Mutations in an antibody Fv directed at an acidic surface of a SiaC family protein

A surface crowded with carboxylates poses a chemical problem: a binder must cover its nonpolar patches while compensating any charged groups that it deprives of water. The site considered here, on the SiaC family regulatory phosphoprotein domain-containing protein from Bacteroidota, was largely helical, with glutamates and aspartates interspersed among hydrophobic residues, serines and lysines.

The target sequence, possibly a single domain of the protein, was: MDVINLEPTEDTPKVILDKDRQVFEISGRSLPEDAAEFYQPILDWLDEYENQVNPDTKFMFKLEYFNTASSKLILDILSKLEEIEGASVIWYFHEDDEDMEEAGEEFSDLVDIPFDFKTY

The starting Fv was: VH: QVQLVQSGAEVKKPGASVKVSCKASGYTFTKLRIHWVRQAPGQGLEWMGYIHLKKDETSYHQNFKDRVTMTRDTSISTAYMELSRLRSDDTAVYYCARLRFGPLPKGTRNIWGQGTTVTVSS VL: DIVMSQSPSSLSASVGDRVTITCKSSQSLRAKGVGILLLAWYQQKPGKSPKLLIYWADIRASGVPDRFSGSGSGTDFTLTISSLQPEDFATYYCQQYYKGSTFGQGTKLEIK

This is the structural model for those sequences.
């Protein structure tokens, strides 16, 4: 599978999707002008990955901020992960960021996939 | 394709209990939350609560918390709702449902059982 | 607990009419962290289980005709049927799923 490795910008997160290295990461700030356009390659990658999944998939979200448009695309990602056997989420939040902790809890209530919460 | 198949109709007397079963089939059972919703004759839908099948976690609506127990048996992919101290106004159709929302390729995320009629009469 | 108030309780209309049904919640249904409106609309015909029409306040579920649309802000939500068809005569419910779940009382849509 192709590797996705996008450098972060002020308004878009870092993205690493590498099956062979077992790295599945979205981190930083998510404020893209067109969230559907930004996230579409990630959704397409997951559609291909679904056909050749690793035994264990730990998908990391380490977001400093995201807007509502991004929330919908994050839910799309989480929905695809629900169809992947052995998939789980690691949700990072800064230890004093109650809003990001609450967001992770709300996402975990909206989908049927295990969440592991970690601080940094 | 996920299906939810419920147990058959029940007739009970006031003060008794009823236990309705809901069998899930399909490849996603172990991660499900099963919601229970009832509908009295000529009335609207009333959410009772849910059970998370893997975590064995429950959430009950305040109106039912003292009388409802939701359980599961993961070995047979079945959820249960038991309502105790039945009254005549508990006469209703009881549904189990998977209430999951979002754009999924399979389109099977909001799924309702066929309903179980419970009649409480003296 | 979040209370859902749905209106009207019943509505008579003709085929081809545009109809609107409203739902109000006792508190905002915009999830504080996620930012999405957690409201759904259902259609139910006699003797049948409810059918999902709209989720996230304004997204049509798969297979739902485009004459059905939803809108809303925080606490005020609307289901619109732009041109009523014979098969649309049913009872309609809103549902919040932000904190537990609560259904509106329902709106019965009848042929005039």
């Amino acid at each position: 599978m192709d590797v996705i490795n996008l450098e972060p910008t002020e308004d878009t997160p870092k993205v690493i999707l590498d099956k062979d290295r077992q790295v599945f990461e979205i981190s930083g700030r998510s404020l893209p002008e067109d969230a559907a356009e930004f996230y579409q390659p990630i959704l397409d990658w997951l559609d291909e990955y679904e056909n050749q999944v690793n035994p264990d998939t730990k998908f990391m979200f380490k977001l400093e901020y995201f807007n509502t448009a991004s929330s919908k695309l994050i839910l799309d990602i989480l929905s695809k992960l629900e169809e992947i056997e052995g998939a789980s989420v690691i949700w990072y939040f800064h230890e004093d960021d109650e809003d990001m902790e609450e967001a992770g809890e709300e996402f975990s209530d909206l989908v049927d996939i295990p969440f592991d919460f970690k601080t940094y | 394709q996920v299906q939810l198949v419920q147990s058959g109709a029940e007739v009970k007397k006031p003060g008794a209990s009823v236990k309705v079963s809901c069998k899930a089939s399909g490849y996603t059972f172990t991660k499900l939350r099963i919601h229970w919703v009832r509908q009295a004759p000529g009335q609207g839908l009333e959410w009772m609560g849910y059970i998370h099948l893997k975590k064995d976690e429950t959430s009950y609506h305040q109106n039912f918390k003292d009388r409802v127990t939701m359980t599961r048996d993961t070995s047979i992919s079945t959820a249960y709702m038991e309502l105790s101290r039945l009254r005549s106004d508990d006469t209703a159709v009881y549904y189990c449902a998977r209430l999951r929302f979002g754009p999924l390729p399979k389109g099977t995320r909001n799924i309702w059982g066929q309903g179980t009629t419970v009649t409480v009469s003296s | 607990d979040i209370v859902m108030s749905q209106s009207p309780s019943s509505l008579s209309a003709s085929v081809g009419d545009r109809v609107t049904i409203t739902c109000k919640s006792s508190q905002s249904l915009r999830a504080k962290g996620v930012g999405i409106l957690l409201l759904a609309w259902y259609q139910q015909k006699p003797g049948k289980s409810p059918k999902l029409l709209i989720y996230w306040a304004d997204i049509r579920a798969s297979g739902v005709p485009d004459r059905f649309s939803g809108s809303g802000s925080g606490t005020d939500f609307t289901l619109t049927i732009s041109s009523l068809q014979p098969e649309d005569f049913a009872t309609y419910y809103c549902q919040q799923y932000y904190k537990g779940s609560t259904f509106g009382q329902g709106t019965k849509l009848e042929i005039k």

Binder residues are marked HC (heavy chain) or LC (light chain), and unmarked residues belong to the target. Numbering is sequential along each chain and follows no antibody scheme. All structures and outcomes were computed predictions, not laboratory measurements. Each mutant was made from, and compared with, the best design so far, termed the incumbent.

In the starting model, HC CDR3 lay along the target helix bearing Asp76, Ser79 and Glu82, while LC CDR1 reached from Ser71 and Lys72 across to Glu106 and Leu110.

Introducing HC K31D was predicted to raise binding to the target. The original CDR1 lysine only grazed Glu82, Ile84, Ala87 and Asp112, and the aspartate kept just a marginal contact with Asp112. Elsewhere, HC Lys106 came to rest against Glu83. The local contacts did not explain why an acid was preferred beside an acidic surface. This mutant became the incumbent.

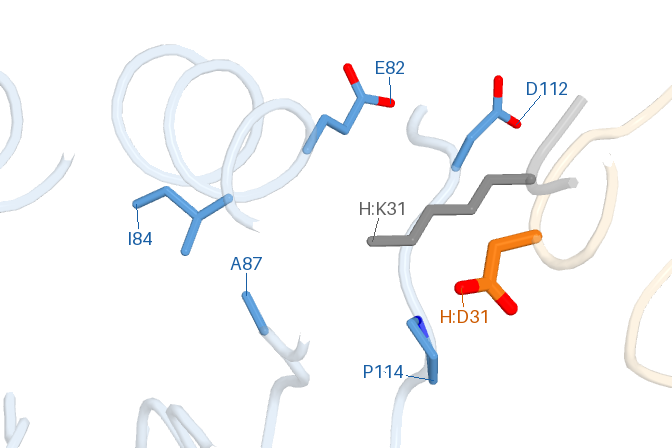
HC K31D near Glu82, Ile84, Ala87 and Asp112, with the old side chain in gray, the new one in orange and target residues in blue. These views use one predicted model apiece and draw its polar contacts as dashes; the text goes by what most predictions agree on, which may be fewer bonds.

In the variant combining HC R100D, HC P103V and LC I36L, predicted recognition of the target was far poorer. HC Arg100, in CDR3, had formed a salt bridge with Glu82, hydrogen-bonded to Ser79 and the Leu110 backbone, and leaned on Val111. Aspartate instead put negative charge near Glu82 and Asp112. HC Val103 met Lys72 where the proline had met Asp76, and LC Leu36 kept the isoleucine's partners. Repulsion was a plausible cause, although no mutation was isolated.

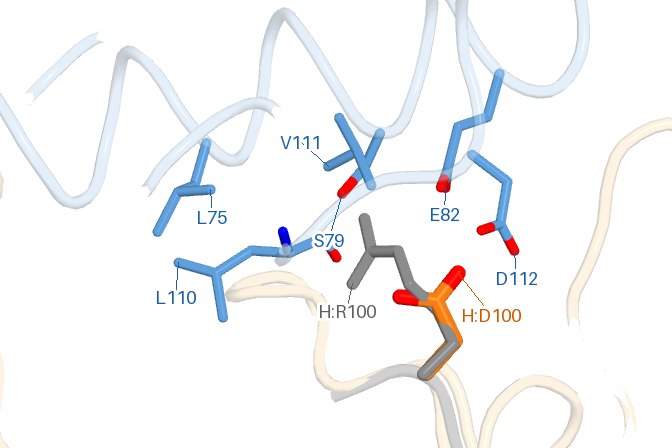
HC R100D with Ser79, Glu82, Leu110, Val111 and Asp112.

Against the incumbent, the mutant carrying HC R33L, HC P105L and LC Y97S was computed to be far worse. HC Arg33, in CDR1, had lain against Asp109 and hydrogen-bonded to the backbone of Ser108 and Asp109, which a leucine side chain cannot do. Serine in LC CDR3 gave up the tyrosine's packing against Leu110. HC Leu105 made fuller contact with Lys80 and reached Glu83, apparently too little compensation.

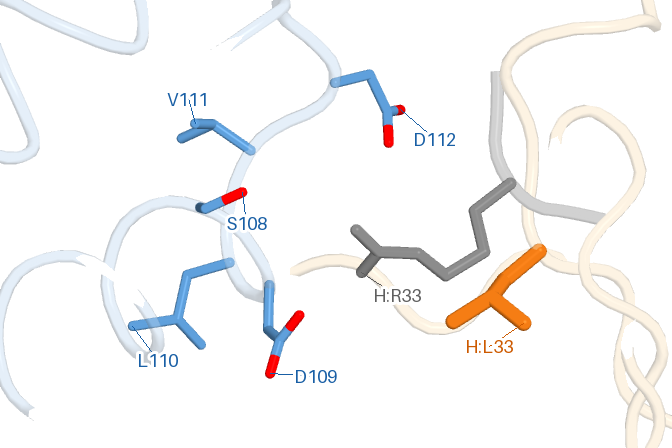
HC R33L beside the target segment from Ser108 to Asp112.

Introducing HC R33Y, HC R100K and LC Y98K was predicted to lower binding greatly. HC Tyr33 merely brushed Asp112, while HC Lys100 paired with Asp112 in place of the arginine's broader network. LC Lys98 lost the tyrosine's hydrogen bond to Glu106 and found no lasting partner, suggesting that positive charge needed suitable placement to be useful.

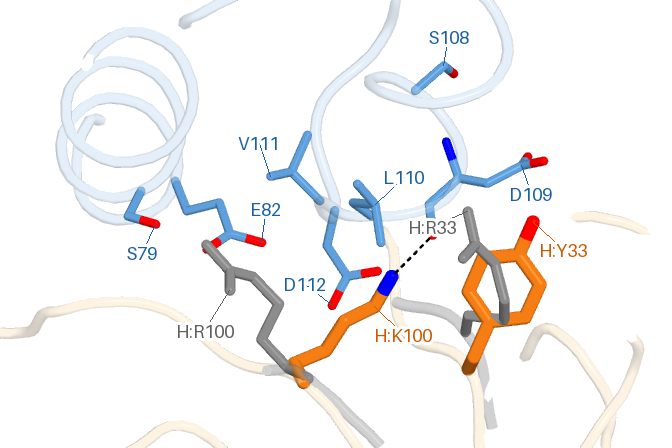
HC R100K and HC R33Y with Ser79, Glu82, Asp109 and Asp112.

In the LC G33D variant, modelled recognition was far poorer. The CDR1 backbone still hydrogen-bonded to Glu106, but the added side chain pressed against Glu102 and Ala103, bringing its carboxylate close to those of Asp99, Glu102 and Glu106. HC Arg33 and HC Arg100 also lost hydrogen bonds to the target backbone. Charge repulsion was the likely cause, perhaps compounded by the loss of glycine's small size and flexibility.

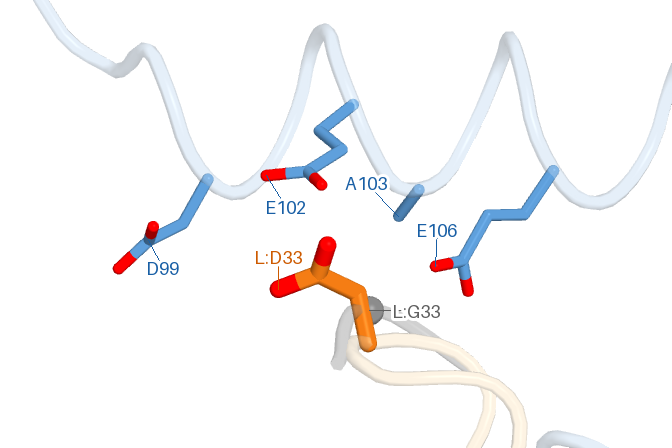
LC G33D among Asp99, Glu102, Ala103 and Glu106.

Relative to the incumbent, the combination of HC R33I, HC R100N and HC T108K was predicted to be much worse. HC Ile33 rested against Asp112 but offered no replacement for the arginine's hydrogen bonds. HC Asn100 hydrogen-bonded to Glu82 and Asp112, yet as a neutral amide could not form a salt bridge. HC position 108 made no stable contact before or after. Removing both arginines probably accounted for much of the decline.

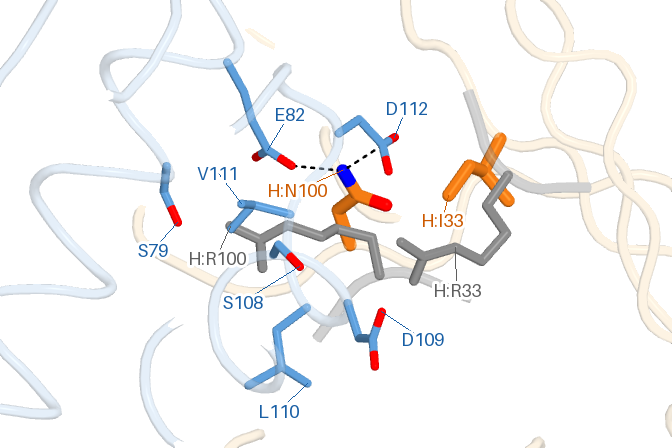
HC R100N and HC R33I with Glu82, Ser108, Asp109 and Asp112.

Introducing HC R33H alone was expected to lower binding. Histidine only skimmed Asp109 and Asp112, and the hydrogen bonds to the Ser108 and Asp109 backbone disappeared, as did that between LC Tyr98 and Glu106. This single mutation showed that HC Arg33 mattered in its own right, plausibly because its long, cationic side chain could reach carbonyls exposed at the end of a helix.

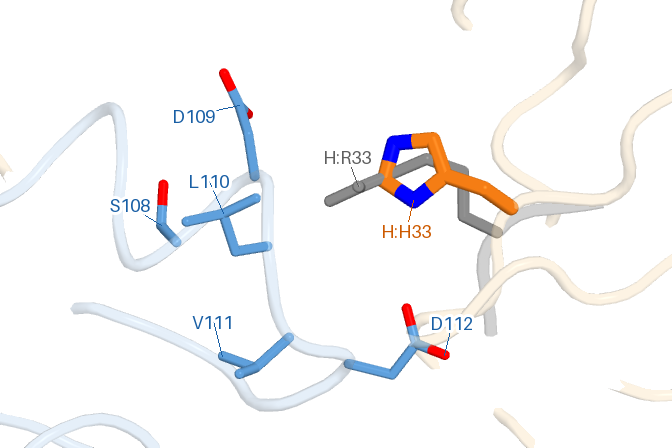
HC R33H with Ser108, Asp109 and Asp112.

In the LC A31L variant, predicted recognition was much poorer. The CDR1 alanine had scarcely reached Glu106, whereas leucine lay against both Glu106 and Leu110. At the same time, HC Arg33 lost its hold on Ser108 and Asp109. The added bulk seemed to gain local packing at the cost of displacing the other chain's contacts with the same helix.

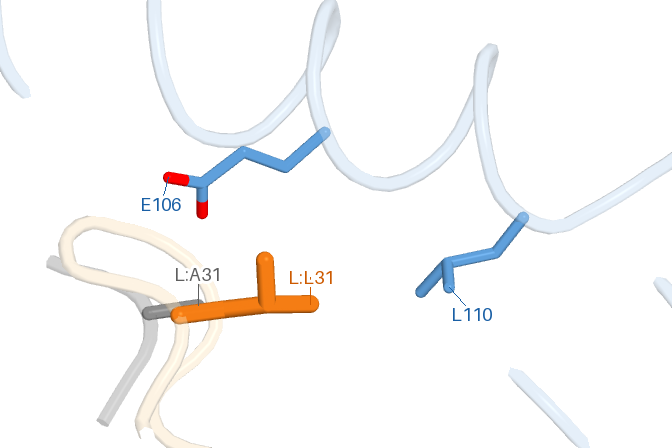
LC A31L next to Glu106 and Leu110.

Compared with the incumbent, the mutant bearing HC R33Y, HC R100K and LC K32S was computed to be far worse. The Fv shifted on the target. HC Tyr33 hardly engaged it, although HC Lys100 bridged to Glu82 and Asp112. In LC CDR1, serine traded the lysine's salt bridge with Glu102 for hydrogen bonds to Glu102 and Glu106. Its effect could not be separated from that of replacing the arginines.

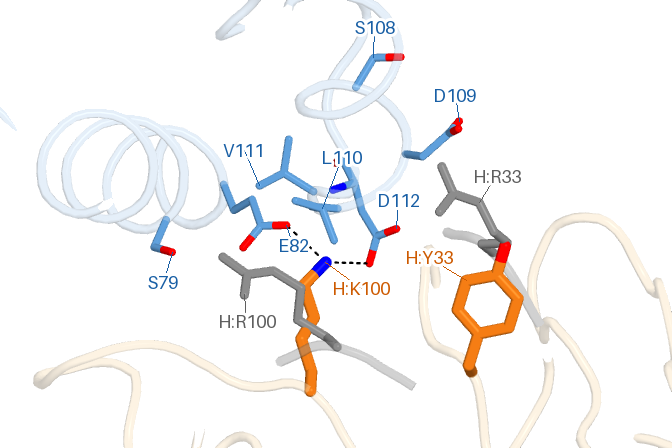
HC R100K and HC R33Y near Glu82 and the stretch from Ser108 to Asp112.

Introducing HC R100K by itself was predicted to weaken binding. Lysine preserved the charge, contacted Leu110 and formed a salt bridge with Asp112, but relinquished Ser79, Glu82, Val111 and the hydrogen bond to the Leu110 backbone. Charge alone thus appeared insufficient, probably because an ammonium group cannot span partners as the broad, planar guanidinium of arginine can.

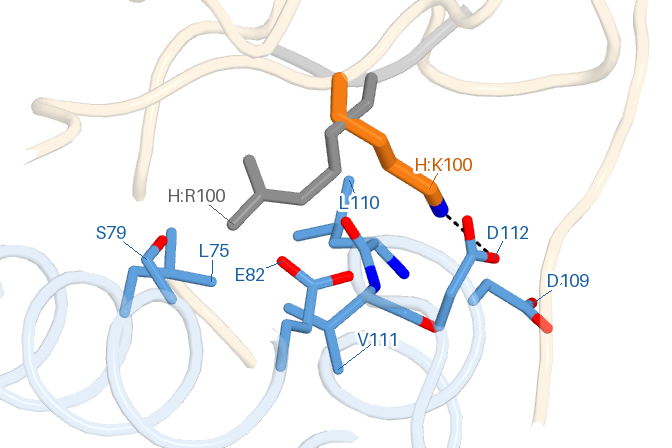
HC R100K with Ser79, Glu82, Leu110 and Asp112.

In the variant with HC R100K, LC I36V and LC Y97L, computed recognition was far poorer. HC Lys100 retained only the Glu82 salt bridge, LC Val36 contacted Lys72 and Leu75 instead of Ser71 and Lys72, and LC Leu97 lost the tyrosine's contact with Leu110. The Fv also changed position. The decline exceeded that for HC R100K alone, implicating one or both LC mutations in this setting.

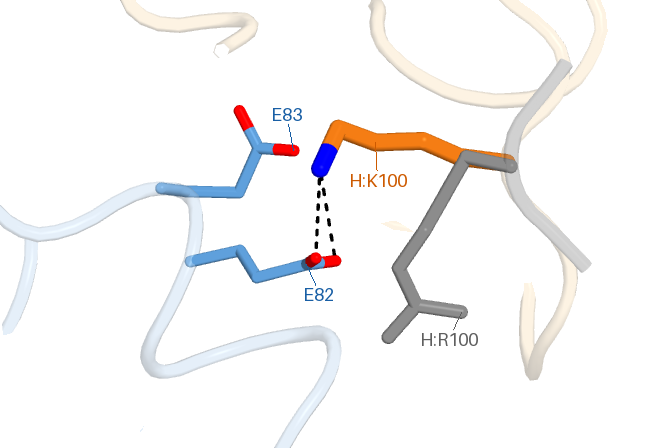
HC R100K near Glu82 and Glu83, with the previous binder superimposed on the new pose.

Against the incumbent, HC Y27F together with LC Y97R and LC Y98G was predicted to be far worse. HC position 27 had no persistent target contact in either design. In LC CDR3, the arginine at position 97 barely reached Leu110, and the glycine at 98 could not replace the hydrogen bond to Glu106. Loss of the adjacent LC tyrosines was therefore the likelier explanation, though their shares were unresolved.

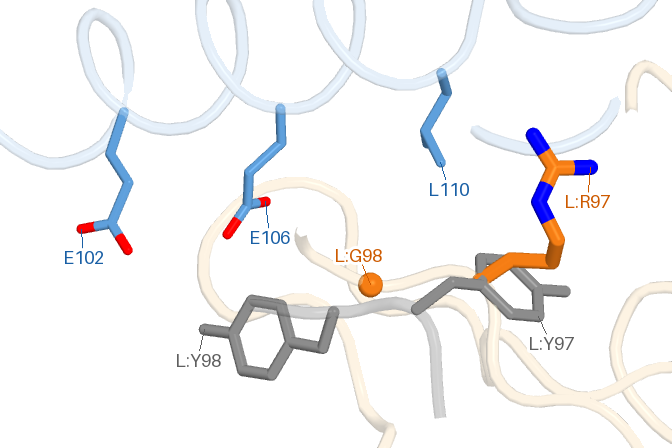
LC Y98G and LC Y97R with Glu102, Glu106 and Leu110.

Introducing HC K54F, LC K32S and LC V34I was predicted to raise binding. LC Ile34 preserved the valine's backbone hydrogen bonds to Ser71 and Glu106 and its packing against Glu106 and Phe107, while extending to Ala103. LC Ser32 exchanged the Glu102 salt bridge for hydrogen bonds to Glu102 and Glu106. HC position 54, in CDR2, had no stable contact with either side chain, but HC Thr30 and HC Asp31 settled against Pro114 and Asp112, respectively. A closer fit of LC CDR1 was a reasonable inference, although no single mutation could be credited. All three joined HC K31D in the new incumbent.

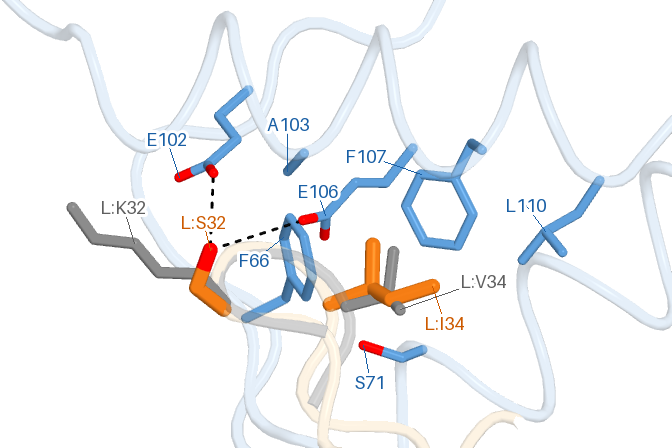
LC V34I and LC K32S with Ser71, Glu102, Ala103, Glu106 and Phe107.

In the LC K99S variant, modelled recognition was poorer. Neither residue at this CDR3 position held a target contact, so direct interactions did not explain the result. An indirect effect was possible, since HC Arg100 left Ser79 and Glu82 for Asp109, Leu110 and Asp112, and HC Thr30 parted from Pro114.

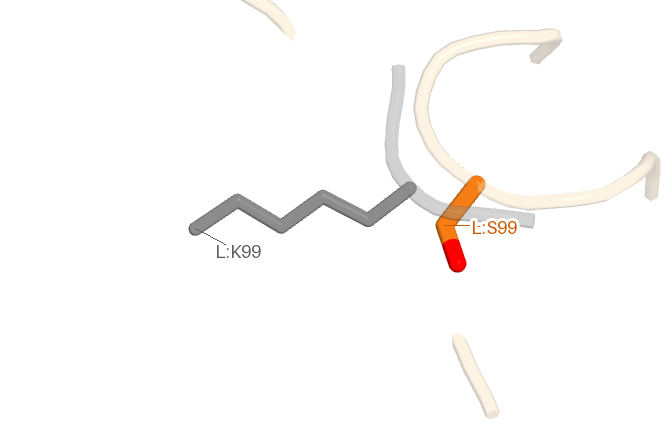
LC K99S, with no target residue near enough to be shown.

Relative to the incumbent, HC R33Y alone was computed to be worse. Tyrosine forfeited the arginine's hydrogen bond to the Asp109 backbone and made only glancing contact with Asp112, while HC Arg100 again released Ser79 and Glu82. As with histidine, a polar ring seemed a poor substitute for arginine's reach and charge.

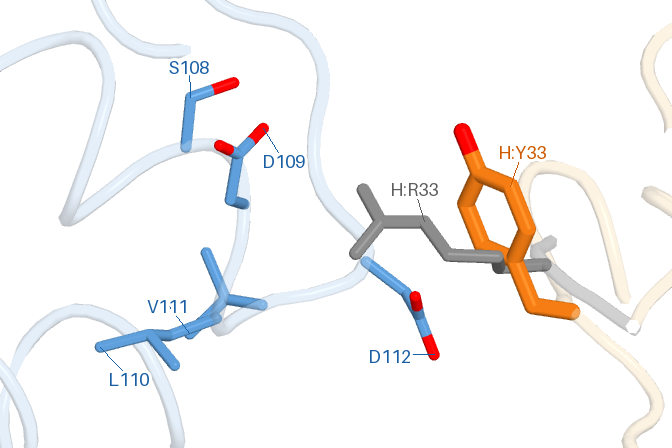
HC R33Y alongside Ser108, Asp109 and Asp112.

Introducing LC A31L, now in the updated incumbent, was predicted to lower binding sharply. Leucine again contacted Glu106 and Leu110, while HC Arg33 lost its hydrogen bond to the Asp109 backbone and HC Arg100 its bond to Ser79. The same outcome in both backgrounds strengthened the inference that bulk here disturbed the seating of the heavy chain.

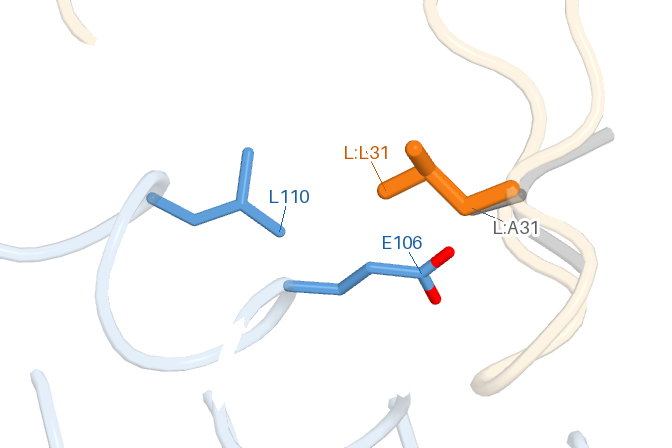
LC A31L with Glu106 and Leu110.

In the HC E57S variant, predicted recognition was essentially intact. Neither side chain at this CDR2 position engaged the target, and the loss of packing by HC Thr30 on Pro114 and HC Asp31 on Asp112 had little apparent cost. Removing a negative charge outside the contact surface offered no clear advantage, and the incumbent was retained.

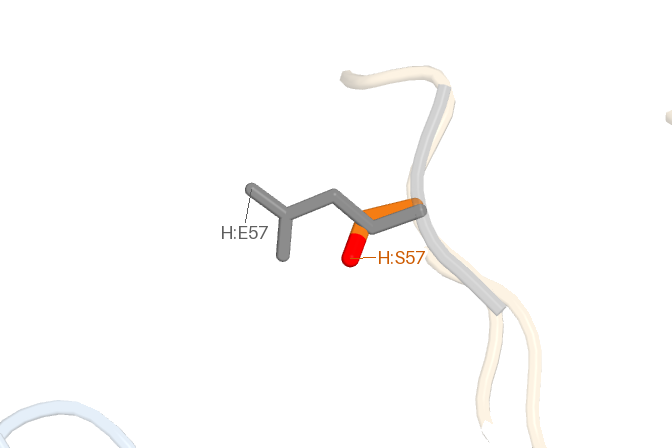
HC E57S, with no target residue within range of the view.

The best design overall carried HC K31D, HC K54F, LC K32S and LC V34I. Its interface was modelled with confidence, and it was predicted to bind far better than the starting Fv.

Its sequence was: VH: QVQLVQSGAEVKKPGASVKVSCKASGYTFTDLRIHWVRQAPGQGLEWMGYIHLFKDETSYHQNFKDRVTMTRDTSISTAYMELSRLRSDDTAVYYCARLRFGPLPKGTRNIWGQGTTVTVSS VL: DIVMSQSPSSLSASVGDRVTITCKSSQSLRASGIGILLLAWYQQKPGKSPKLLIYWADIRASGVPDRFSGSGSGTDFTLTISSLQPEDFATYYCQQYYKGSTFGQGTKLEIK

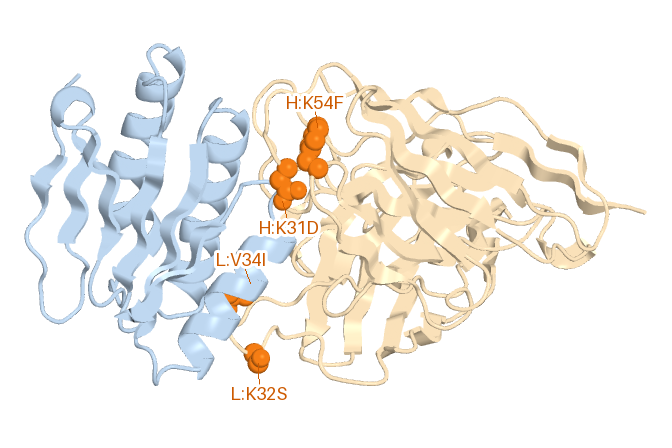
The whole final complex, with the target in pale blue, the binder in pale orange and side chains differing from the start as orange spheres.

Taken together, the predictions favored arginine at HC position 33, to hydrogen-bond with the target backbone around Asp109, and at HC position 100, to engage Ser79 and Glu82. Every mutant that replaced either fared worse, even when lysine preserved the charge at position 100. HC Arg98 added salt bridges to Glu82 and Asp112 in the best design but was never varied. In LC CDR1, the preferred arrangement was compact: alanine at 31, glycine at 33 and backbone hydrogen bonds to Glu106, with a hydrogen-bonding serine at 32 and a hydrophobic isoleucine at 34, these last two supported only jointly with HC K54F. LC Ile36, LC Leu38, LC Trp56 and LC Tyr97 supplied aliphatic and aromatic cover for Lys72, Leu75 and Leu110.

The predictions disfavored a carboxylate facing the acidic clusters from LC position 33 and probably HC position 100, leucine's bulk at LC position 31, and combinations that removed the LC CDR3 tyrosines. They also preferred HC Asp31 to lysine and LC Lys99 to serine, for reasons that direct contacts left unclear. On this acidic site, they favored precisely placed arginines and a closely fitting light-chain loop over a general increase in positive charge or side-chain size.